The binder covers a patch of lymphocyte antigen 86 from Gymnophiona (the caecilians) where strands bearing hydrophobic side chains lie beside an exposed loop. It is an 86-residue minibinder that meets this surface with two helices.

Target: MNIFTTAVSAFFLFYVLESKEWPMHTICREPDLEWYYRSCDPLQDIGVSIEPCSKSLLETTYVKIALLLRRDFKWLTAKLNVFIQSLKVFSYSYSLCEPTSAYYTFCGRRKGELVYFEGPVKFGIQTIPQGEYNVSLELFNEDNYNIGCANITLISR

Starting binder: HRRIIILLRIKRRLMRAKRRLERKLKRKEQRLARLFDALRAGRNTERIARKIDRTMREIIRLVIKIFKVEREMEIVDIEIIIELSQ

Helix 1 runs along the target's loop at Q126 and P129 toward I84 and L87. Helix 2 crosses the target's V89, F90 and Y92 and reaches G124 and K122. All structures here are computed, and every effect on binding is a judgment drawn from a predicted interface, with nothing measured. Mutations are always in the binder.

## Variant 1

Once E to L at position 22, L to Q at 25 and E to D at 70 are in place, the binder is predicted to bind more tightly than the start. L22 keeps the backbone hydrogen bond to target Q126 and adds nonpolar contact with target L58 and Q126. Q25 still lies against Q126, and its amide can now bond to the target backbone at G124. D70 preserves the salt bridge to target K122. Either new interaction may explain the gain, and all three mutations carry forward.

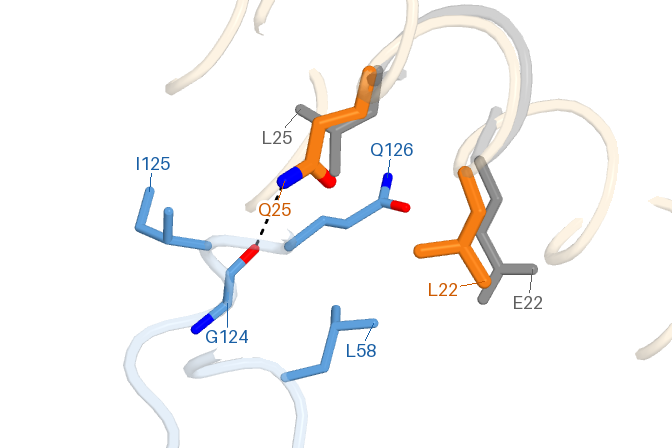
L to Q at 25 and E to L at 22 near target L58, G124 and Q126, with old side chains gray, new ones orange and target residues blue. Throughout, dashed lines are the polar contacts of just the one model drawn; the description keeps to bonds found in a majority of the models.

## Variant 2

A to F at position 33 with D to W at 53 falls far below the best design so far in predicted binding. A33 only grazed target P129, and D53 lay against target F90. The variant has no reliable placement, perhaps because one or both large rings lack room.

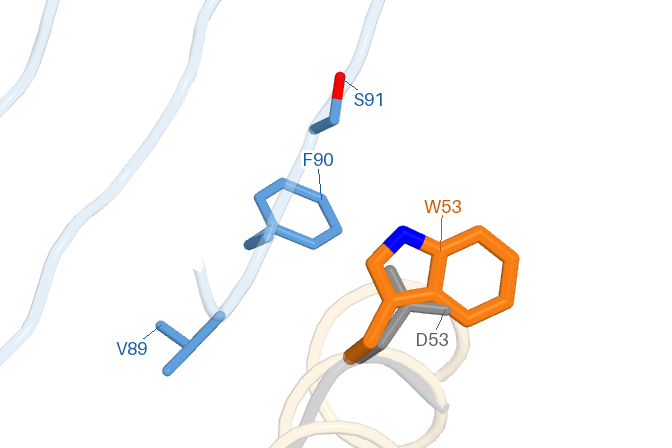
D to W at 53 beside target V89, F90 and S91.

## Variant 3

R to E at position 40, D to N at 53 and I to V at 60 greatly weaken predicted affinity, leaving the binding geometry uncertain. R40 had touched target I84 and G131 and bonded to the backbone of E132, which glutamate would probably repel. Valine also offers less surface than I60 did to target F90 and Y92, so the cause is not isolated.

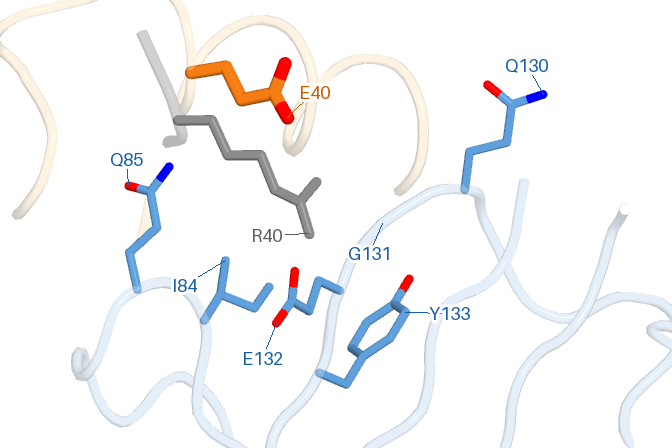
R to E at 40 near target I84, G131 and E132.

## Variant 4

With Q to T at position 25 and F to L at 67 applied, predicted binding is sharply reduced, and no dependable pose emerges. Threonine may be too short for Q25's bond to target G124, while leucine lacks the flat ring that F67 laid against target K122 and G124.

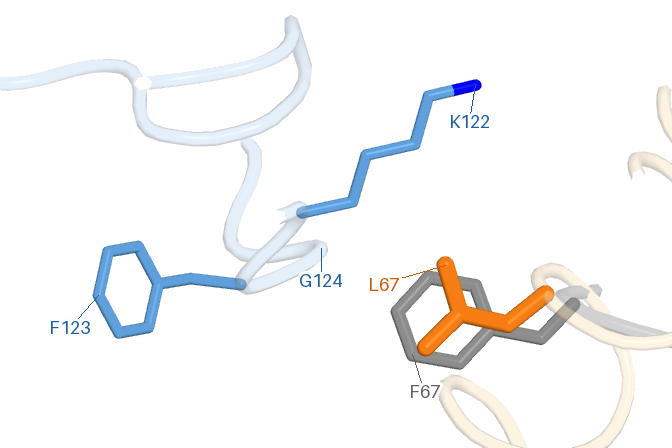
F to L at 67 beside target K122, F123 and G124.

## Variant 5

The variant with L to I at position 22, F to M at 36 and R to E at 40 is predicted to bind far worse than the best design so far. Its placement is unresolved. Flexible methionine may be a poor substitute for the ring that sat among target I84, P129 and Y133, but the charge reversal at 40 also recurs, and branching at 22 could disturb contact with target L58.

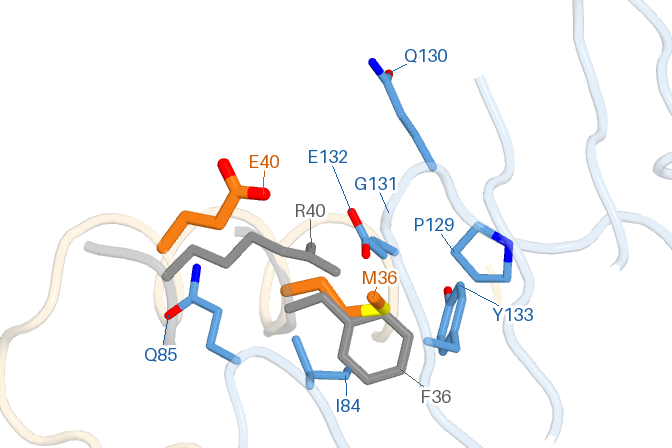
F to M at 36 and R to E at 40 near target I84, P129, E132 and Y133.

## Variant 6

Once Q to L at position 25 and T to K at 45 are made, predicted binding is much looser, with no trustworthy pose. Leucine cannot supply the side-chain bond to target G124, and T45 had only brushed target L87. The starting binder also had L25, so these contacts do not fully explain so large a drop.

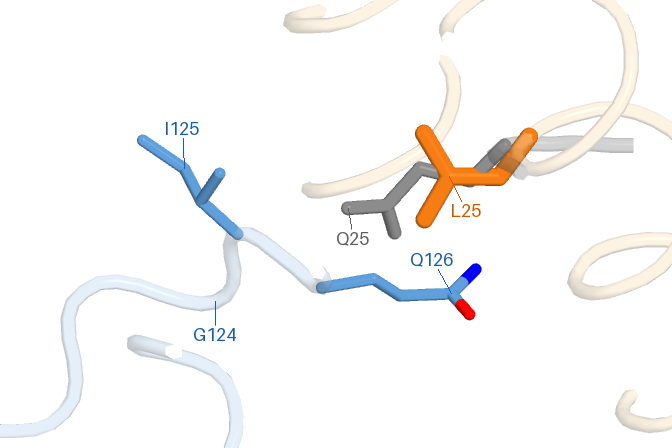
Q to L at 25 beside target G124, I125 and Q126.

## Variant 7

L to V at position 22 with I to K at 52 greatly underperforms the best design so far in the prediction. The binder sits differently, and neither new residue holds a consistent contact. L22 had met target L58 and Q126, and I52 had covered target V89, a nonpolar spot that likely suits a charge poorly.

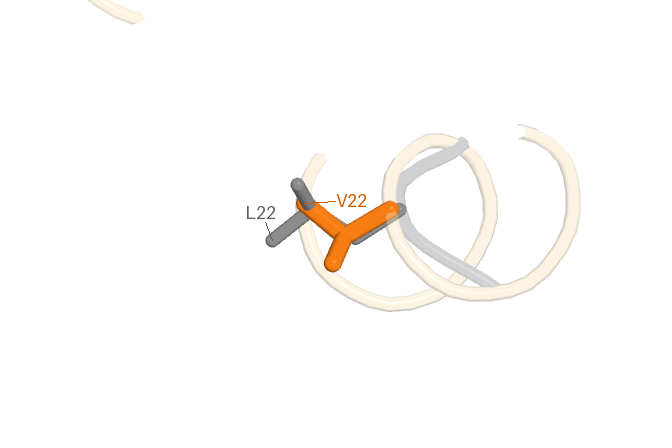
L to V at 22, with the old binder laid onto the new pose and no target residue close enough to draw.

## Variant 8

L to F at position 39 and F to H at 67 improve predicted affinity. The larger F39 keeps target I84 and L87 and extends to V89. H67 no longer rests on target G124, but stays against K122 and uses its polar ring to bond to that residue's backbone. Binder R40 also gains a hydrogen bond to target Y133. The pair carries forward, with the credit undivided.

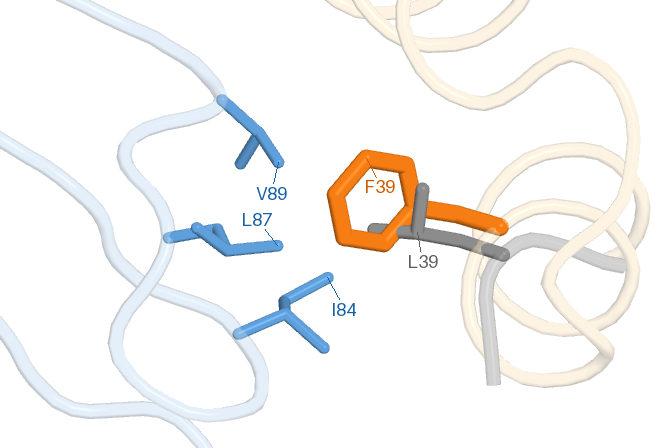
L to F at 39 beside target I84, L87 and V89.

## Variant 9

With R to L at position 40 and D to Y at 70 applied, predicted binding drops steeply and the pose becomes uncertain. Leucine cannot make R40's bond to target Y133, and tyrosine lacks the charge for the salt bridge to target K122. Either loss could matter.

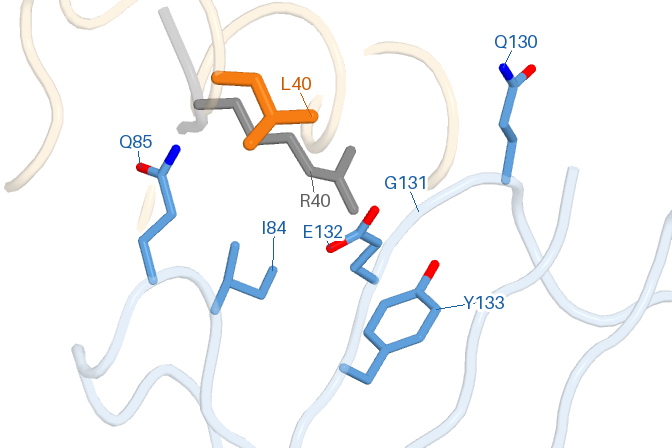
R to L at 40 near target I84, Q85 and Y133.

## Variant 10

The variant with L to Q at position 22 and E to Q at 29 is predicted to bind worse than the best design so far. Q22 retains the backbone bond to target Q126 but loses the packing against it and L58. E29 bonded to the target backbone at Q126 and T127, whereas Q29 keeps only the T127 bond. A carboxylate plausibly suits these backbone NH groups better.

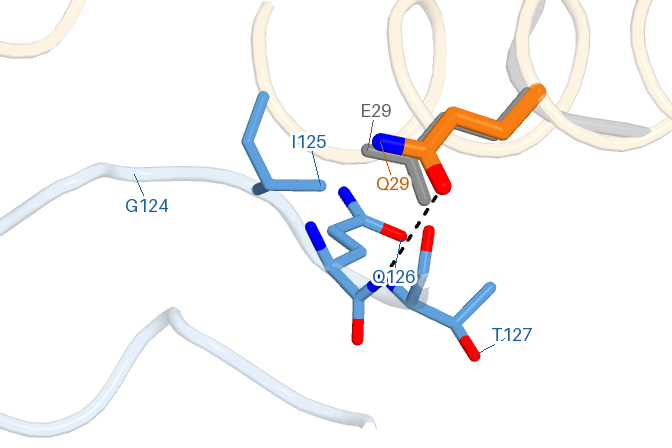
E to Q at 29 beside target Q126 and T127.

## Variant 11

Once L to I at position 22, A to P at 33 and D to N at 70 are introduced, the binder is expected to hold much more loosely. No convincing pose is found. Proline may kink helix 1 near target P129, asparagine removes the charge facing target K122, and isoleucine reshapes the contact with target L58.

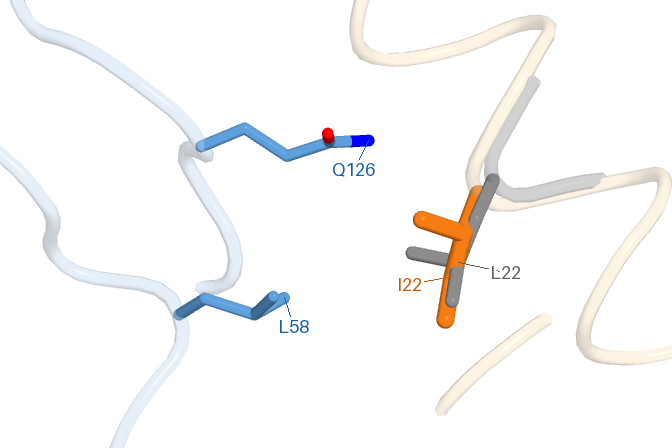
L to I at 22 near target L58 and Q126, with the variant laid onto the earlier design's pose.

## Variant 12

Q to A at position 25 with F to Q at 36 falls far short of the best design so far in predicted binding, and its placement is doubtful. Alanine cannot reproduce Q25's bond to target G124. Glutamine brings a polar group where F36 covered target I84, P129 and Y133, probably a poor match.

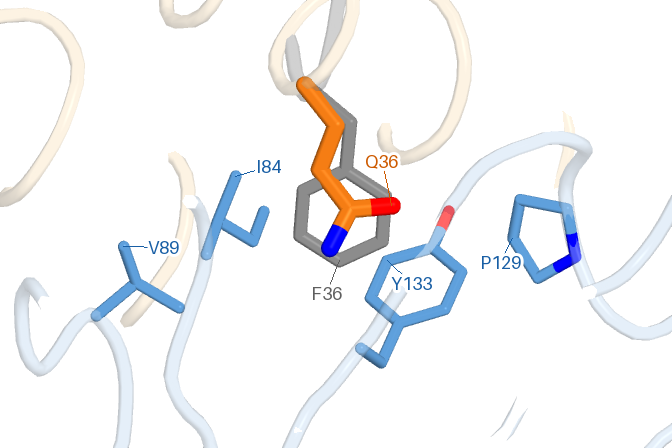
F to Q at 36 near target I84, P129 and Y133, with the variant laid onto the earlier design's pose.

## Variant 13

L to V at position 22 and A to G at 33 weaken predicted affinity. The shorter V22 keeps only the backbone bond to target Q126, while G33, like alanine, hardly meets target P129. Farther away, binder R40 loses its bond to target Y133 and binder H67 loses contact with target K122. Glycine may loosen the helix.

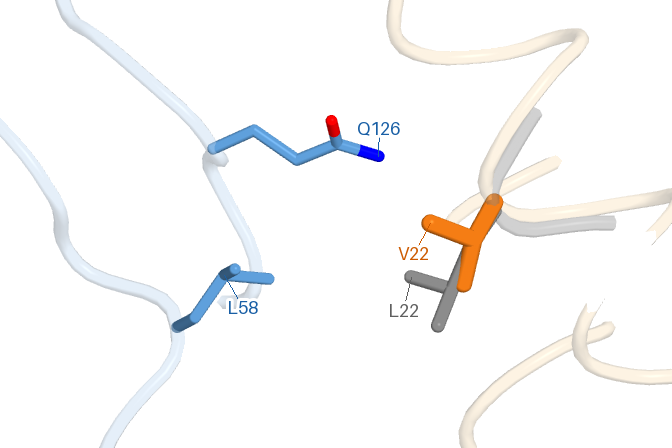
L to V at 22 near target L58 and Q126.

## Variant 14

With T to R at position 45 and V to I at 63 applied, predicted binding is enhanced. T45 had no persistent contact, whereas the long arginine lies along target L87 and hydrogen bonds to Q85. I63 rests on target G124 as valine did. The new contacts suggest R45 contributes, though it is not tested alone. Both mutations carry forward.

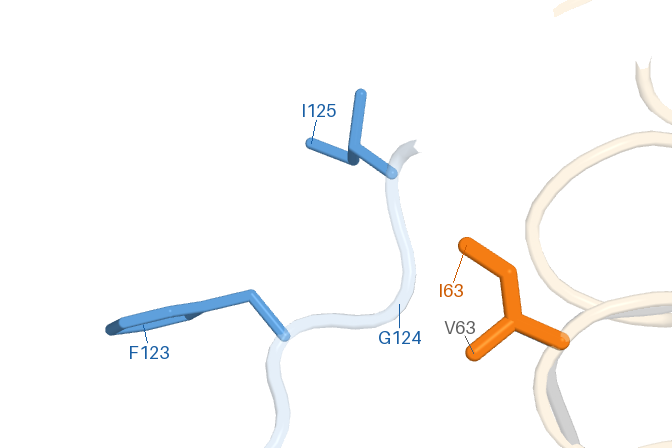
V to I at 63 beside target F123, G124 and I125.

## Variant 15

The variant with L to K at position 22, Q to M at 25 and A to S at 33 is predicted to bind worse than the best design so far. K22 gives up contact with target L58. M25 still touches target Q126 but has no amide for the G124 bond. S33 remains marginal to target P129, making the first two changes the likelier causes.

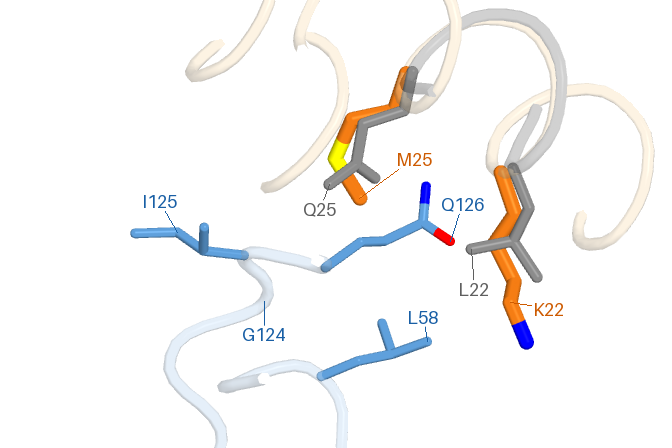
Q to M at 25 and L to K at 22 near target L58, G124 and Q126.

## Variant 16

Once A to T at position 33 and I to W at 60 are in place, predicted binding is far looser. T33 scarcely reaches target P129, much as before. I60 lay on target F90 and Y92, while W60 meets Y92 and Y94. Leaving F90 may be costly, though it is unclear whether that explains so large a fall.

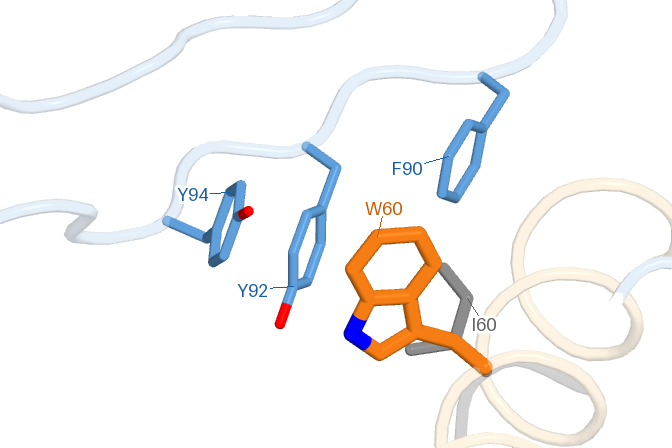
I to W at 60 beside target F90, Y92 and Y94.

## Variant 17

F to L at position 39 with M to F at 56 underperforms the best design so far in the prediction. L39 keeps target I84 but loses L87 and V89, while F56 contacts target F90 as methionine did. Binder R40 loses target I84 and its bond to the Q130 backbone. Binder L32 gains contact with target P129 and binder D53 a backbone bond to target V89, apparently too little to compensate.

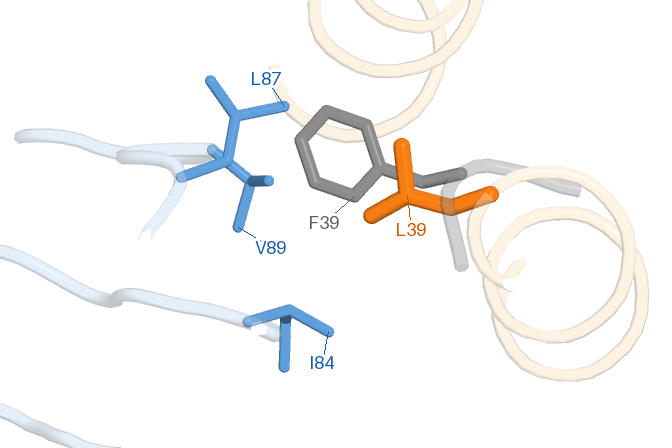
F to L at 39 beside target I84, L87 and V89.

## Variant 18

F to Q at position 39 and D to L at 70 severely weaken predicted affinity, leaving no credible pose. The pair reverses the chemistry at both sites, putting a polar amide where a ring covered target I84, L87 and V89, and a hydrocarbon where an acid paired with target K122. Either mismatch could be responsible.

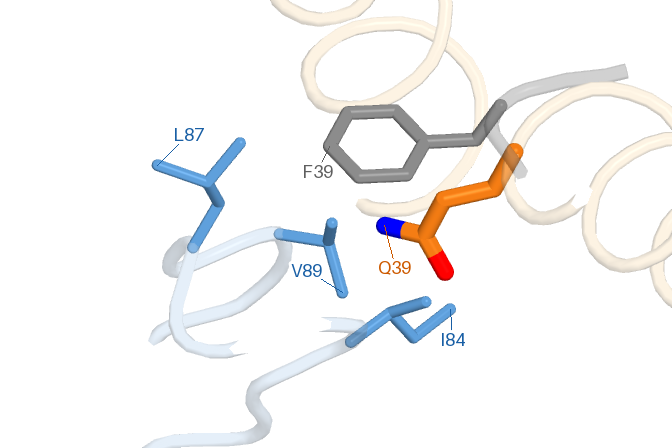
F to Q at 39 near target I84, L87 and V89, with the variant laid onto the earlier design's pose.

## What this target wants

The best design overall is variant 14, which includes the mutations of variants 1 and 8. It has a confidently modelled interface and is predicted to bind far better than the start.

Final binder: HRRIIILLRIKRRLMRAKRRLLRKQKRKEQRLARLFDAFRAGRNRERIARKIDRTMREIIRLIIKIHKVDREMEIVDIEIIIELSQ

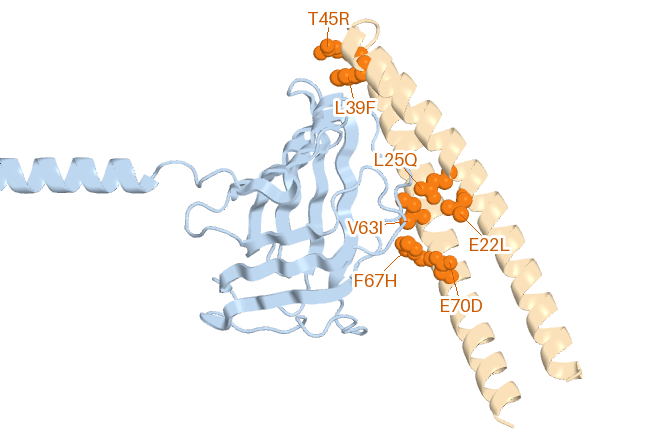
The final complex, with the target pale blue, the binder pale orange and side chains that differ from the start as orange spheres.

The predictions favor a hydrophobic center. Binder F36 and F39 lay aromatic rings over target I84, L87, V89, P129 and Y133, while binder I52, M56 and I60 cover target V89, F90 and Y92. Binder L22 and I63 add aliphatic contacts at target L58 and G124.

Around this center, they favor polar side chains that reach the target's backbone: binder Q25 to G124, E29 to Q126 and T127, R40 to Q130, R57 to S91 and H67 to K122. An acid at binder position 70 pairs with target K122, and a long arginine at 45 reaches target Q85.

The predictions argue against polar or charged side chains at binder positions 36, 39 and 52, tryptophan at 53 or 60, losing the charge at 40 or 70, and replacing L22, Q25 or A33 with the alternatives tried. Every variant combines mutations, so these preferences are inferences from grouped changes.